The target is Cytochrome B: MIKKTLSTLCLSAIITLSSGVVGAADLEQNMKTLGKNYKAFNQANTQQEALTALNNMQVAAVDAKTATPHSLHGLAKTDAKVQGYQAELDKLIAGIQESKTLVQDNKLAEAKVAGKKLAEIKDEGHQLYK

The starting binder is an antibody Fv: VH: EVQLVQSGAEVKKPGASVKVSCKASGYTVTGSITYWVRQAPGQGLEWIGEIIPVVDKTNFNEKFKSRATLTVDTSTSTAYLELSSLRSEDTAVYYCARGYNYEYWGQGTLVTVSS VL: DIQMTQSPSSLSASVGDRVTITCKASQNVNNRLAWFQQKPGKAPKGLIRSASTLASGVPSRFSGSGSGTDFTLTISSLQPEDFATYYCQQSSSFPYTFGQGTKVEIK

A model of the two together, with the target as the first chain:
Amino acid sequence: MIKKTLSTLCLSAIITLSSGVVGAADLEQNMKTLGKNYKAFNQANTQQEALTALNNMQVAAVDAKTATPHSLHGLAKTDAKVQGYQAELDKLIAGIQESKTLVQDNKLAEAKVAGKKLAEIKDEGHQLYK
Amino acid sequence: EVQLVQSGAEVKKPGASVKVSCKASGYTVTGSITYWVRQAPGQGLEWIGEIIPVVDKTNFNEKFKSRATLTVDTSTSTAYLELSSLRSEDTAVYYCARGYNYEYWGQGTLVTVSS
Amino acid sequence: DIQMTQSPSSLSASVGDRVTITCKASQNVNNRLAWFQQKPGKAPKGLIRSASTLASGVPSRFSGSGSGTDFTLTISSLQPEDFATYYCQQSSSFPYTFGQGTKVEIK
Repeated sequence: MIKKTLSTLCLSAIITLSSGVVGAADLEQNMKTLGKNYKAFNQANTQQEALTALNNMQVAAVDAKTATPHSLHGLAKTDAKVQGYQAELDKLIAGIQESKTLVQDNKLAEAKVAGKKLAEIKDEGHQLYK
Repeated sequence: EVQLVQSGAEVKKPGASVKVSCKASGYTVTGSITYWVRQAPGQGLEWIGEIIPVVDKTNFNEKFKSRATLTVDTSTSTAYLELSSLRSEDTAVYYCARGYNYEYWGQGTLVTVSS
Repeated sequence: DIQMTQSPSSLSASVGDRVTITCKASQNVNNRLAWFQQKPGKAPKGLIRSASTLASGVPSRFSGSGSGTDFTLTISSLQPEDFATYYCQQSSSFPYTFGQGTKVEIK
């Protein structure tokens, strides 16, 4: 196999393995990962430190979309509460991306101000759907 | 300072379509959620829907889903609401709001539907 | 749809009065309850989110309480700029819904 083709397939396989394995992951673990990395983001002094924390938050938020909160067990995917859970995680992902864009534009202080809502979205979503 | 500026008032006939724009100035982040809310004359507020561009997701009040389209042009920081098959009961002020907690609001766009 | 019912629909009050507005949800919305203020000819403005959290720049005379189905907005000492219409909104379940509004008028 050509090296470049194998590298592309390896990246796809890594993503698939993460999705497959983490897709069964406990929602509580995803919430702990979000909290830990939110703290690391606010403490970050460099662009790279901030991006690493925000990327880890994004992975955990995406993984949480594959979990089913205890309060929603047995409900169809079309149920308004299940749709609301998905929408809250989508809004969290959007907020993470907003902060990432600001960090990438060398606006770390502005990114942290914009990022204050991330804790709110995470905590309210957890309380609502735990 | 962030400001949302909406397009001007519109007068439409029943069966027509309207497209309301909502441009953000002073803030250009493309990932922010945009909400659309309307208010008929002398009435309360009604949630139409929302768009979340970074995840390519739109959520609608089912009442509007068959007639409403939400889009965002990220290069201009402009959100759009298009509402088709207009009826007289669609006469309202249409608001955009931006941010998870409705932090910023447009000035509103009056759409009048009359024959 | 979750129906949000505000009480009263309108009230008259004097500057300095304590004003209480209630909002009742037809089903549990947890703390996913916001309060908005709207003055004539203006867009709404967020006052309270998550039932009790004051929005930035909102005076401390505004407070919110409640959870589940029963919520209260309180203005501890009404000011001239507080004469407006107040709306609650739930964001627990789609579609998000507003109460019918409470108009606070000068007595």

The site is a helical surface rich in acidic residues. At the start, heavy Glu50, heavy Tyr100 and light Tyr96 gather around target Lys91, while basic binder side chains pair with target Glu88, Asp90, Glu120 and Glu124. Binder residues are marked heavy or light, and numbering is sequential along each chain. All structures and binding effects here are computed, not measured.

## Mutant 1: heavy 33

Here is what heavy p.Ile33Val does to this binder: it raises predicted affinity. In CDR-H1, isoleucine rests against target Lys91, whereas the shorter valine only grazes it. Light Phe94 also gains contact with target Gly84, so less bulk may let the interface settle differently. The mutation is carried forward.

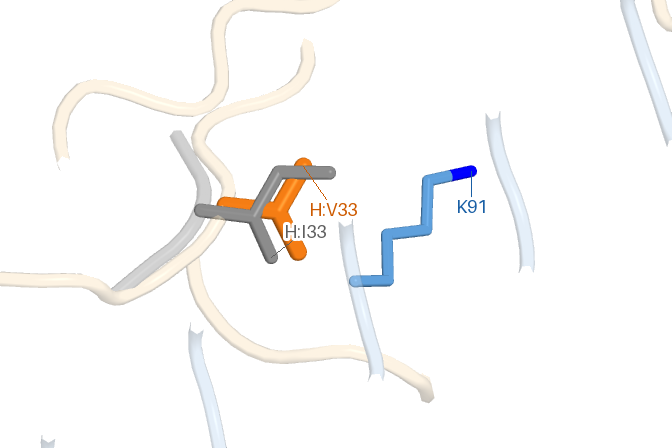
Heavy p.Ile33Val beside target Lys91, with the old side chain gray, the new one orange and target residues blue. In every panel, a dashed line is a polar contact in that particular model; a bond that most other predictions lack is treated as absent in the text.

## Mutant 2: heavy 31

The heavy p.Gly31Tyr mutant is expected to bind about as well as the best design so far. The CDR-H1 glycine hardly reaches target Ala94; tyrosine lies against target Gln97, Glu98 and Thr101, and heavy Tyr27 gains a hydrogen bond to target Glu98. The added contact brings no clear benefit, and glycine stays.

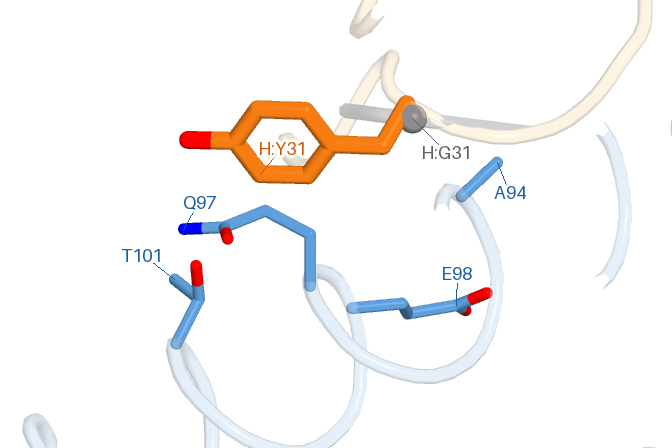
Heavy p.Gly31Tyr with target Ala94, Gln97, Glu98 and Thr101.

## Mutant 3: heavy 27, 59 and 100

It would seem that heavy p.Tyr27Asn + p.Asn59Leu + p.Tyr100Phe leaves predicted affinity far lower. Beforehand, heavy Tyr27 contacts target Leu102, heavy Asn59 grazes target Ala87, and heavy Tyr100 in CDR-H3 hydrogen-bonds to target Glu88. Phenylalanine lacks the hydroxyl for that bond, but the mutant cannot be placed reliably on the target, so the cause is unresolved. The set is dropped.

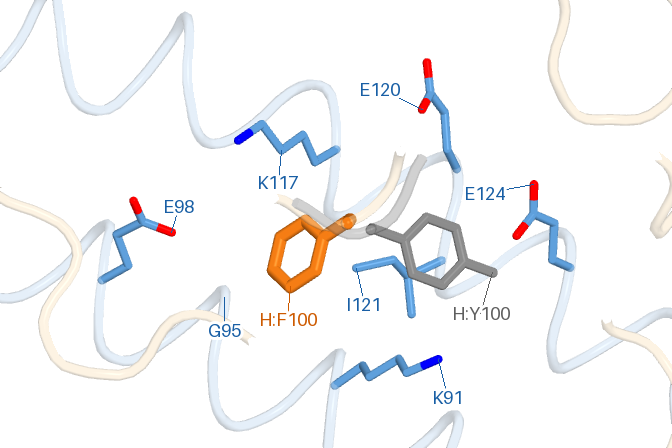
Heavy p.Tyr100Phe with nearby target residues, including Lys91, Ile121 and Glu124.

## Mutant 4: light 32

For light p.Arg32Glu, the computed binding verdict is strongly unfavorable. This CDR-L1 arginine forms salt bridges with target Glu88 and Glu124. Glutamate puts a negative charge beside the same carboxylates, probably turning attraction into repulsion, and light Neighbouring packing suffers too, as light Asn30 leaves target Leu128. Arginine stays.

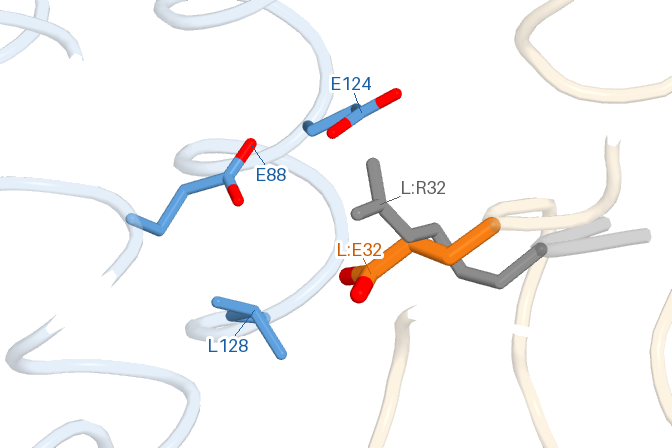
Light p.Arg32Glu with target Glu88, Glu124 and Leu128.

## Mutant 5: heavy 54

Introduced into this binder, heavy p.Val54Gln is roughly neutral for predicted binding. In CDR-H2, valine touches target Ala94 and Gln97, while glutamine keeps only the alanine contact. The position appears to tolerate a polar side chain, but the mutation is not kept.

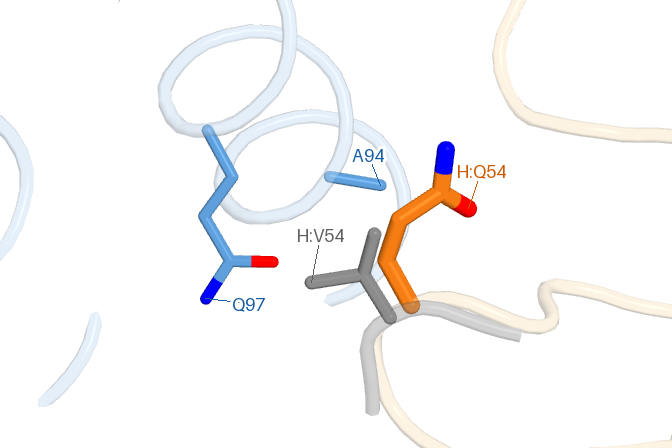
Heavy p.Val54Gln with target Ala94 and Gln97.

## Mutant 6: heavy 27 and 101, light 32

Together, heavy p.Tyr27Lys + heavy p.Asn101Tyr + light p.Arg32Lys raise predicted affinity. Heavy 27 trades packing against target Leu102 for a salt bridge to target Glu110, though near the like charge of target Lys107. In CDR-H3, heavy Tyr101 keeps asparagine's hydrogen bond to target Glu120, adds another to target Glu124, and lies against target Lys117, Ile121 and Glu124. Light Lys32 preserves the bridges to target Glu88 and Glu124.

The tyrosine's wider reach is a plausible contributor, but no mutation is tested alone. All three are carried forward.

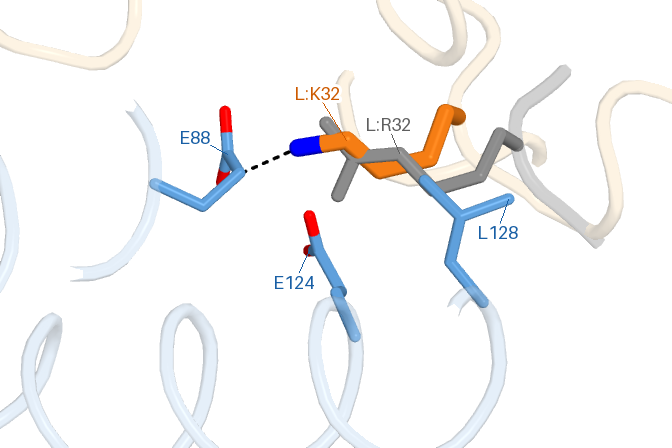
Light p.Arg32Lys with target Glu88, Glu124 and Leu128.

## Mutant 7: heavy 53 and 100

The heavy p.Pro53Leu + p.Tyr100Thr mutant is expected to bind less tightly than the best design so far. Threonine still meets target Lys91 and Ile121 but loses tyrosine's hydrogen bond and packing with target Glu88, which may explain the decline. Heavy 53 makes no lasting target contact either way, although replacing proline could alter CDR-H2. Neither is kept.

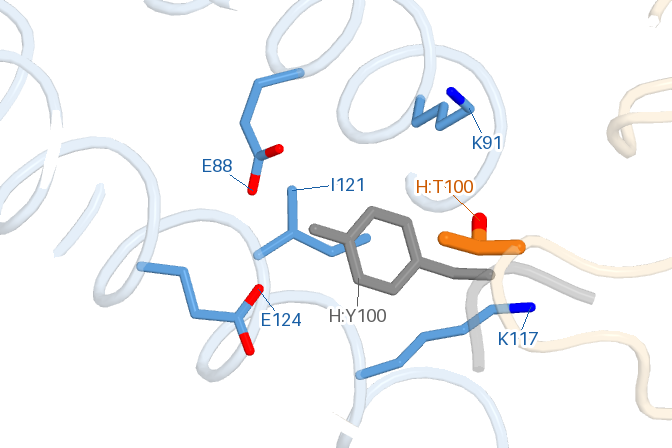
Heavy p.Tyr100Thr with target Glu88, Lys91, Lys117, Ile121 and Glu124.

## Mutant 8: heavy 101, light 32

It appears that heavy p.Tyr101Leu + light p.Lys32Arg leaves modelled affinity lower. Leucine merely brushes target Glu120, giving up tyrosine's hydrogen bonds and broad packing. The restored arginine bridges to target Glu88 but here misses target Glu124. Either loss could matter, and both mutations are dropped.

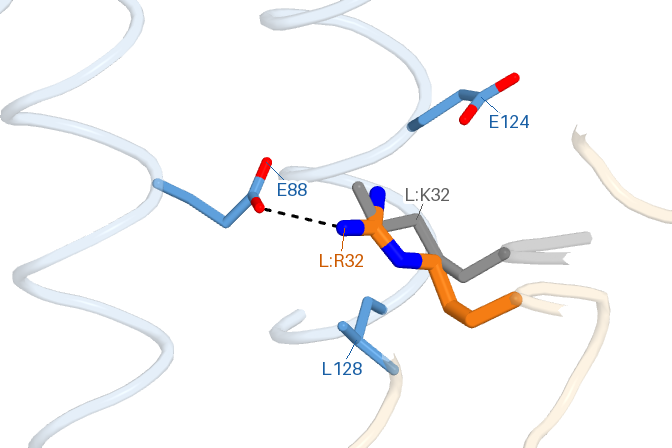
Light p.Lys32Arg with target Glu88, Glu124 and Leu128.

## Mutant 9: heavy 32 and 54

For heavy p.Ser32Arg + p.Val54Leu, the predicted effect on binding is strongly unfavorable. The small CDR-H1 serine hydrogen-bonds to target Glu98; arginine rests against it without forming a salt bridge. Leucine keeps target Ala94 and loses target Gln97, as the tolerated glutamine does. That points toward the bulky arginine as the problem, without proving it. Neither is kept.

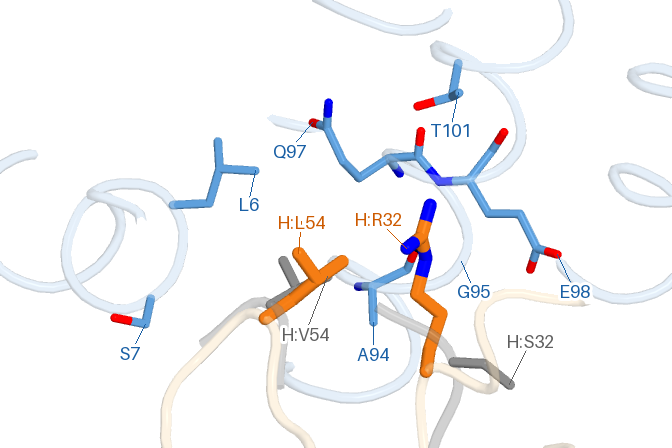
Heavy p.Ser32Arg + p.Val54Leu with target residues including Ala94, Gln97 and Glu98.

## Mutant 10: heavy 31, light 49

In this binder, heavy p.Gly31Tyr + light p.Arg49Lys is a predicted improvement for binding. Tyrosine contacts target Gln97 where glycine only skims target Ala94, and the framework lysine keeps arginine's salt bridge to target Glu120. Elsewhere, heavy Thr28 meets target Leu102, and heavy Lys27 no longer sits close to target Lys107.

The tyrosine alone is neutral in an earlier background, so the gain could reflect the lysine, the pairing or the changed surroundings. Both are carried forward.

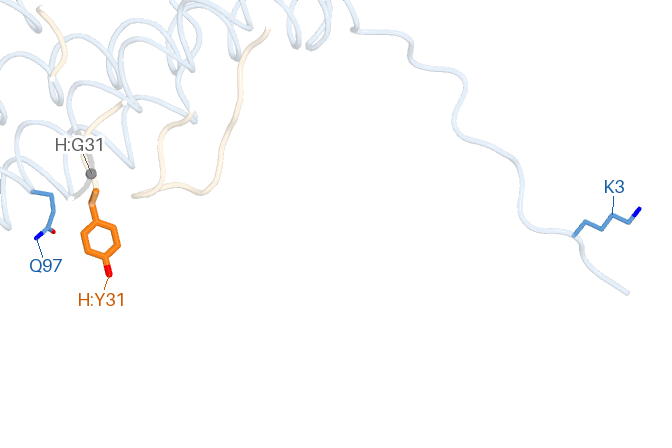
Heavy p.Gly31Tyr with target Lys3 and Gln97.

## Mutant 11: heavy 31

Here is what heavy p.Tyr31Phe does: it keeps predicted affinity about the same. Either ring lies against target Gln97, suggesting that the hydroxyl matters little here. Tyrosine stays.

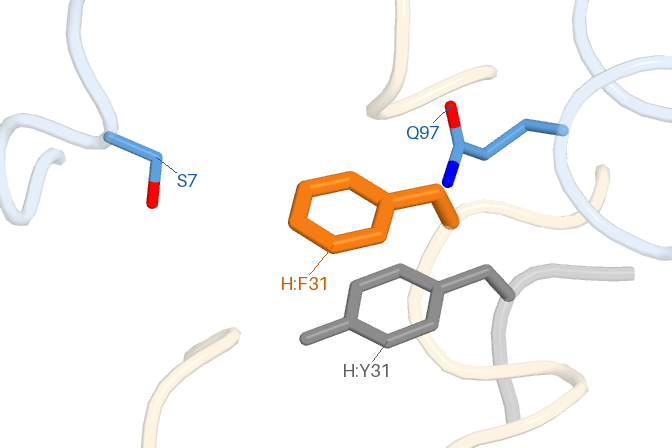
Heavy p.Tyr31Phe with target Ser7 and Gln97.

## Mutant 12: heavy 59 and 101

The heavy p.Asn59Asp + p.Tyr101His mutant is predicted to bind far less tightly than the best design so far. Histidine keeps the hydrogen bond to target Glu124 but loses packing with target Lys117 and Ile121. Heavy 59 remains at the fringe, near target Gln83 and Ala87, now bringing negative charge toward a largely acidic site. Both changes may contribute, and neither is kept.

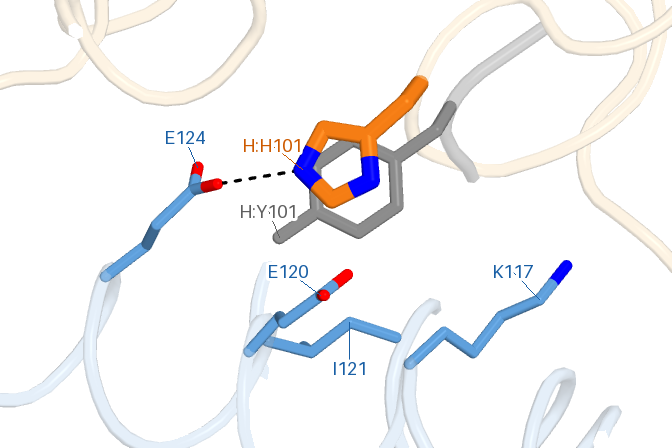
Heavy p.Tyr101His with target Lys117, Glu120, Ile121 and Glu124.

## Mutant 13: heavy 50 and 100, light 30

It would seem that heavy p.Glu50Arg + heavy p.Tyr100Lys + light p.Asn30Asp leaves computed affinity much lower. Beforehand, heavy Glu50 forms a salt bridge with target Lys91, heavy Tyr100 lies against that lysine, and light Asn30 contacts target Leu128. Positive charges around the lysine could repel it, but there is no dependable model of the new contacts. The set is dropped.

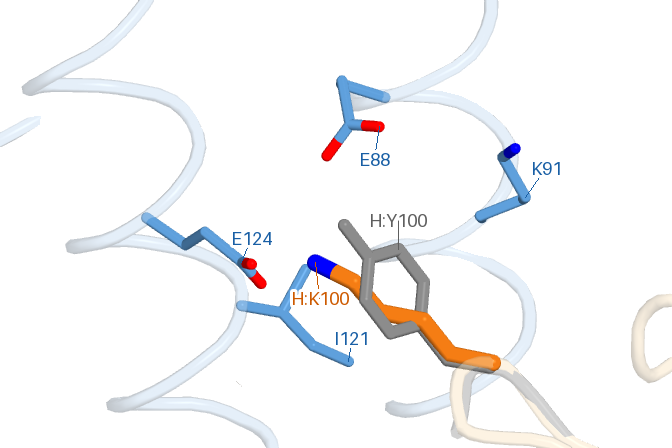
Heavy p.Tyr100Lys, overlaid on the earlier design's pose, with target Glu88, Lys91, Ile121 and Glu124.

## Mutant 14: light 94

For light p.Phe94Gln, the predicted binding verdict is about neutral. The CDR-L3 phenylalanine rests on target Ala87, which glutamine scarcely reaches, while heavy Val55 picks up target Ile93. The ring seems dispensable, but the best design so far is unchanged.

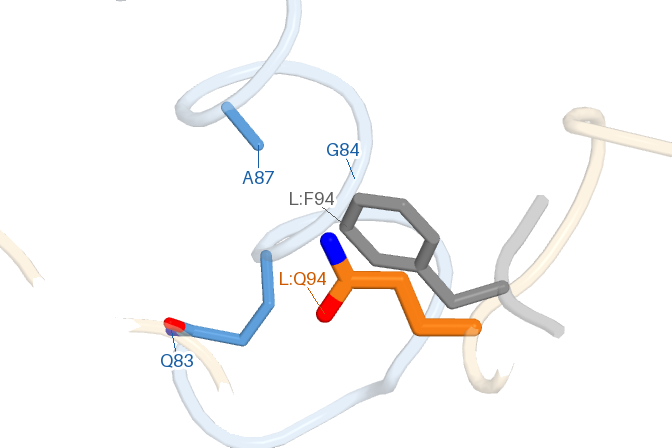
Light p.Phe94Gln with target Gln83, Gly84 and Ala87.

## Mutant 15: heavy 57 and 101

Introduced together, heavy p.Lys57Gln + p.Tyr101Arg are a setback for predicted binding. Glutamine removes a like charge near target Lys65 but also the salt bridge to target Asp90. Arginine bridges to target Glu120 and Glu124, yet loses tyrosine's packing against target Lys117, Glu120 and Ile121. The new charge pairs apparently do not cover the losses, and neither mutation is kept.

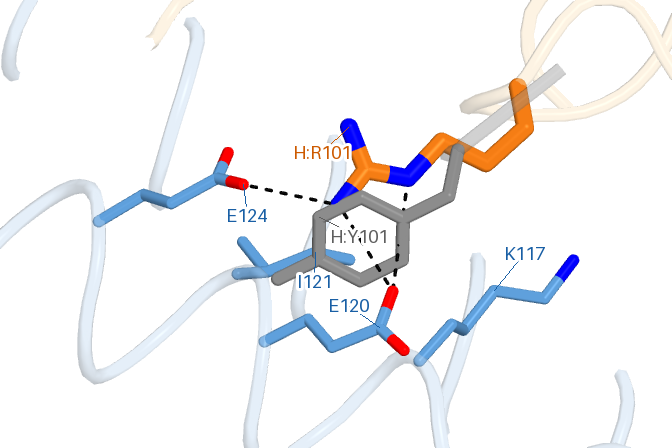
Heavy p.Tyr101Arg with target Lys117, Glu120, Ile121 and Glu124.

## Mutant 16: heavy 32 and 57, light 96

The combination heavy p.Ser32Tyr + heavy p.Lys57Trp + light p.Tyr96Gln sharply lowers predicted affinity. Each replaced residue has a polar partner: heavy Ser32 bonds to target Glu98, heavy Lys57 to target Asp90, and light Tyr96 to target Lys91. Lost bonds and added bulk are plausible causes, but the mutant's placement is too uncertain to tell. The set is dropped.

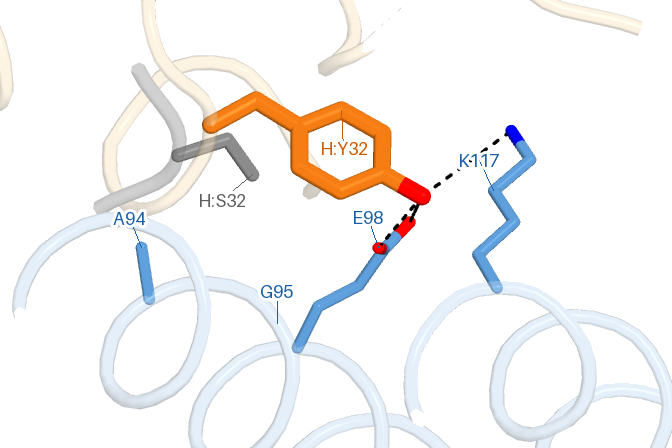
Heavy p.Ser32Tyr with target Ala94, Gly95, Glu98 and Lys117.

## Mutant 17: heavy 29, 100 and 101

The heavy p.Val29Ile + p.Tyr100Phe + p.Tyr101Phe mutant is expected to bind much less tightly than the best design so far. Both rings still touch target Ile121, but their hydrogen bonds to target Glu88 and Glu124 vanish, along with some packing. Heavy 29 loses only a faint contact with target Glu98. The missing hydroxyls are therefore the likelier cause, though neither is isolated. None is kept.

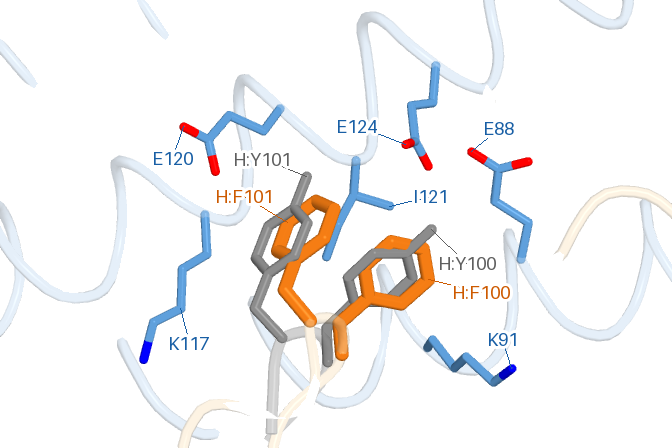
Heavy p.Tyr100Phe + p.Tyr101Phe with target Glu88, Lys91, Lys117, Glu120, Ile121 and Glu124.

## What this target wants

The best design overall is mutant 10: VH: EVQLVQSGAEVKKPGASVKVSCKASGKTVTYSVTYWVRQAPGQGLEWIGEIIPVVDKTNFNEKFKSRATLTVDTSTSTAYLELSSLRSEDTAVYYCARGYYYEYWGQGTLVTVSS VL: DIQMTQSPSSLSASVGDRVTITCKASQNVNNKLAWFQQKPGKAPKGLIKSASTLASGVPSRFSGSGSGTDFTLTISSLQPEDFATYYCQQSSSFPYTFGQGTKVEIK

It carries heavy p.Tyr27Lys + p.Gly31Tyr + p.Ile33Val + p.Asn101Tyr and light p.Arg32Lys + p.Arg49Lys. Its interface is modelled with confidence, and its predicted binding is far better than that of the starting design.

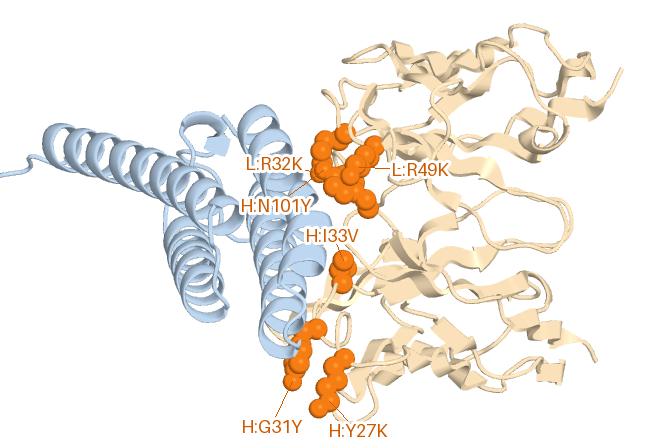
The final complex, with the target pale blue, the binder pale orange and side chains that differ from the start as orange spheres.

The predictions favor tyrosines at heavy 100 and 101, where the rings cover target Ile121 and neighboring lysines while the hydroxyls reach target Glu88 and Glu124. Every mutant replacing either tyrosine fares worse, though always with other mutations present.

They also favor complementary charge, most clearly a basic residue at light 32 facing target Glu88 and Glu124. The best model likewise pairs light Lys49 with target Glu120, heavy Lys57 with target Asp90, and heavy Glu50 with target Lys91, which also hydrogen-bonds to light Tyr96. Small side chains appear to suit heavy 32 and 33: serine bonding to target Glu98 and valine beside target Lys91. Heavy 31, heavy 54 and light 94 tolerate the single substitutions tried.

Above all, the predictions argue against an acid at light 32. More tentatively, they disfavor bulk at heavy 32, positive charge around target Lys91, and replacements at heavy 100 or 101 that keep only part of tyrosine's packing and hydrogen bonding.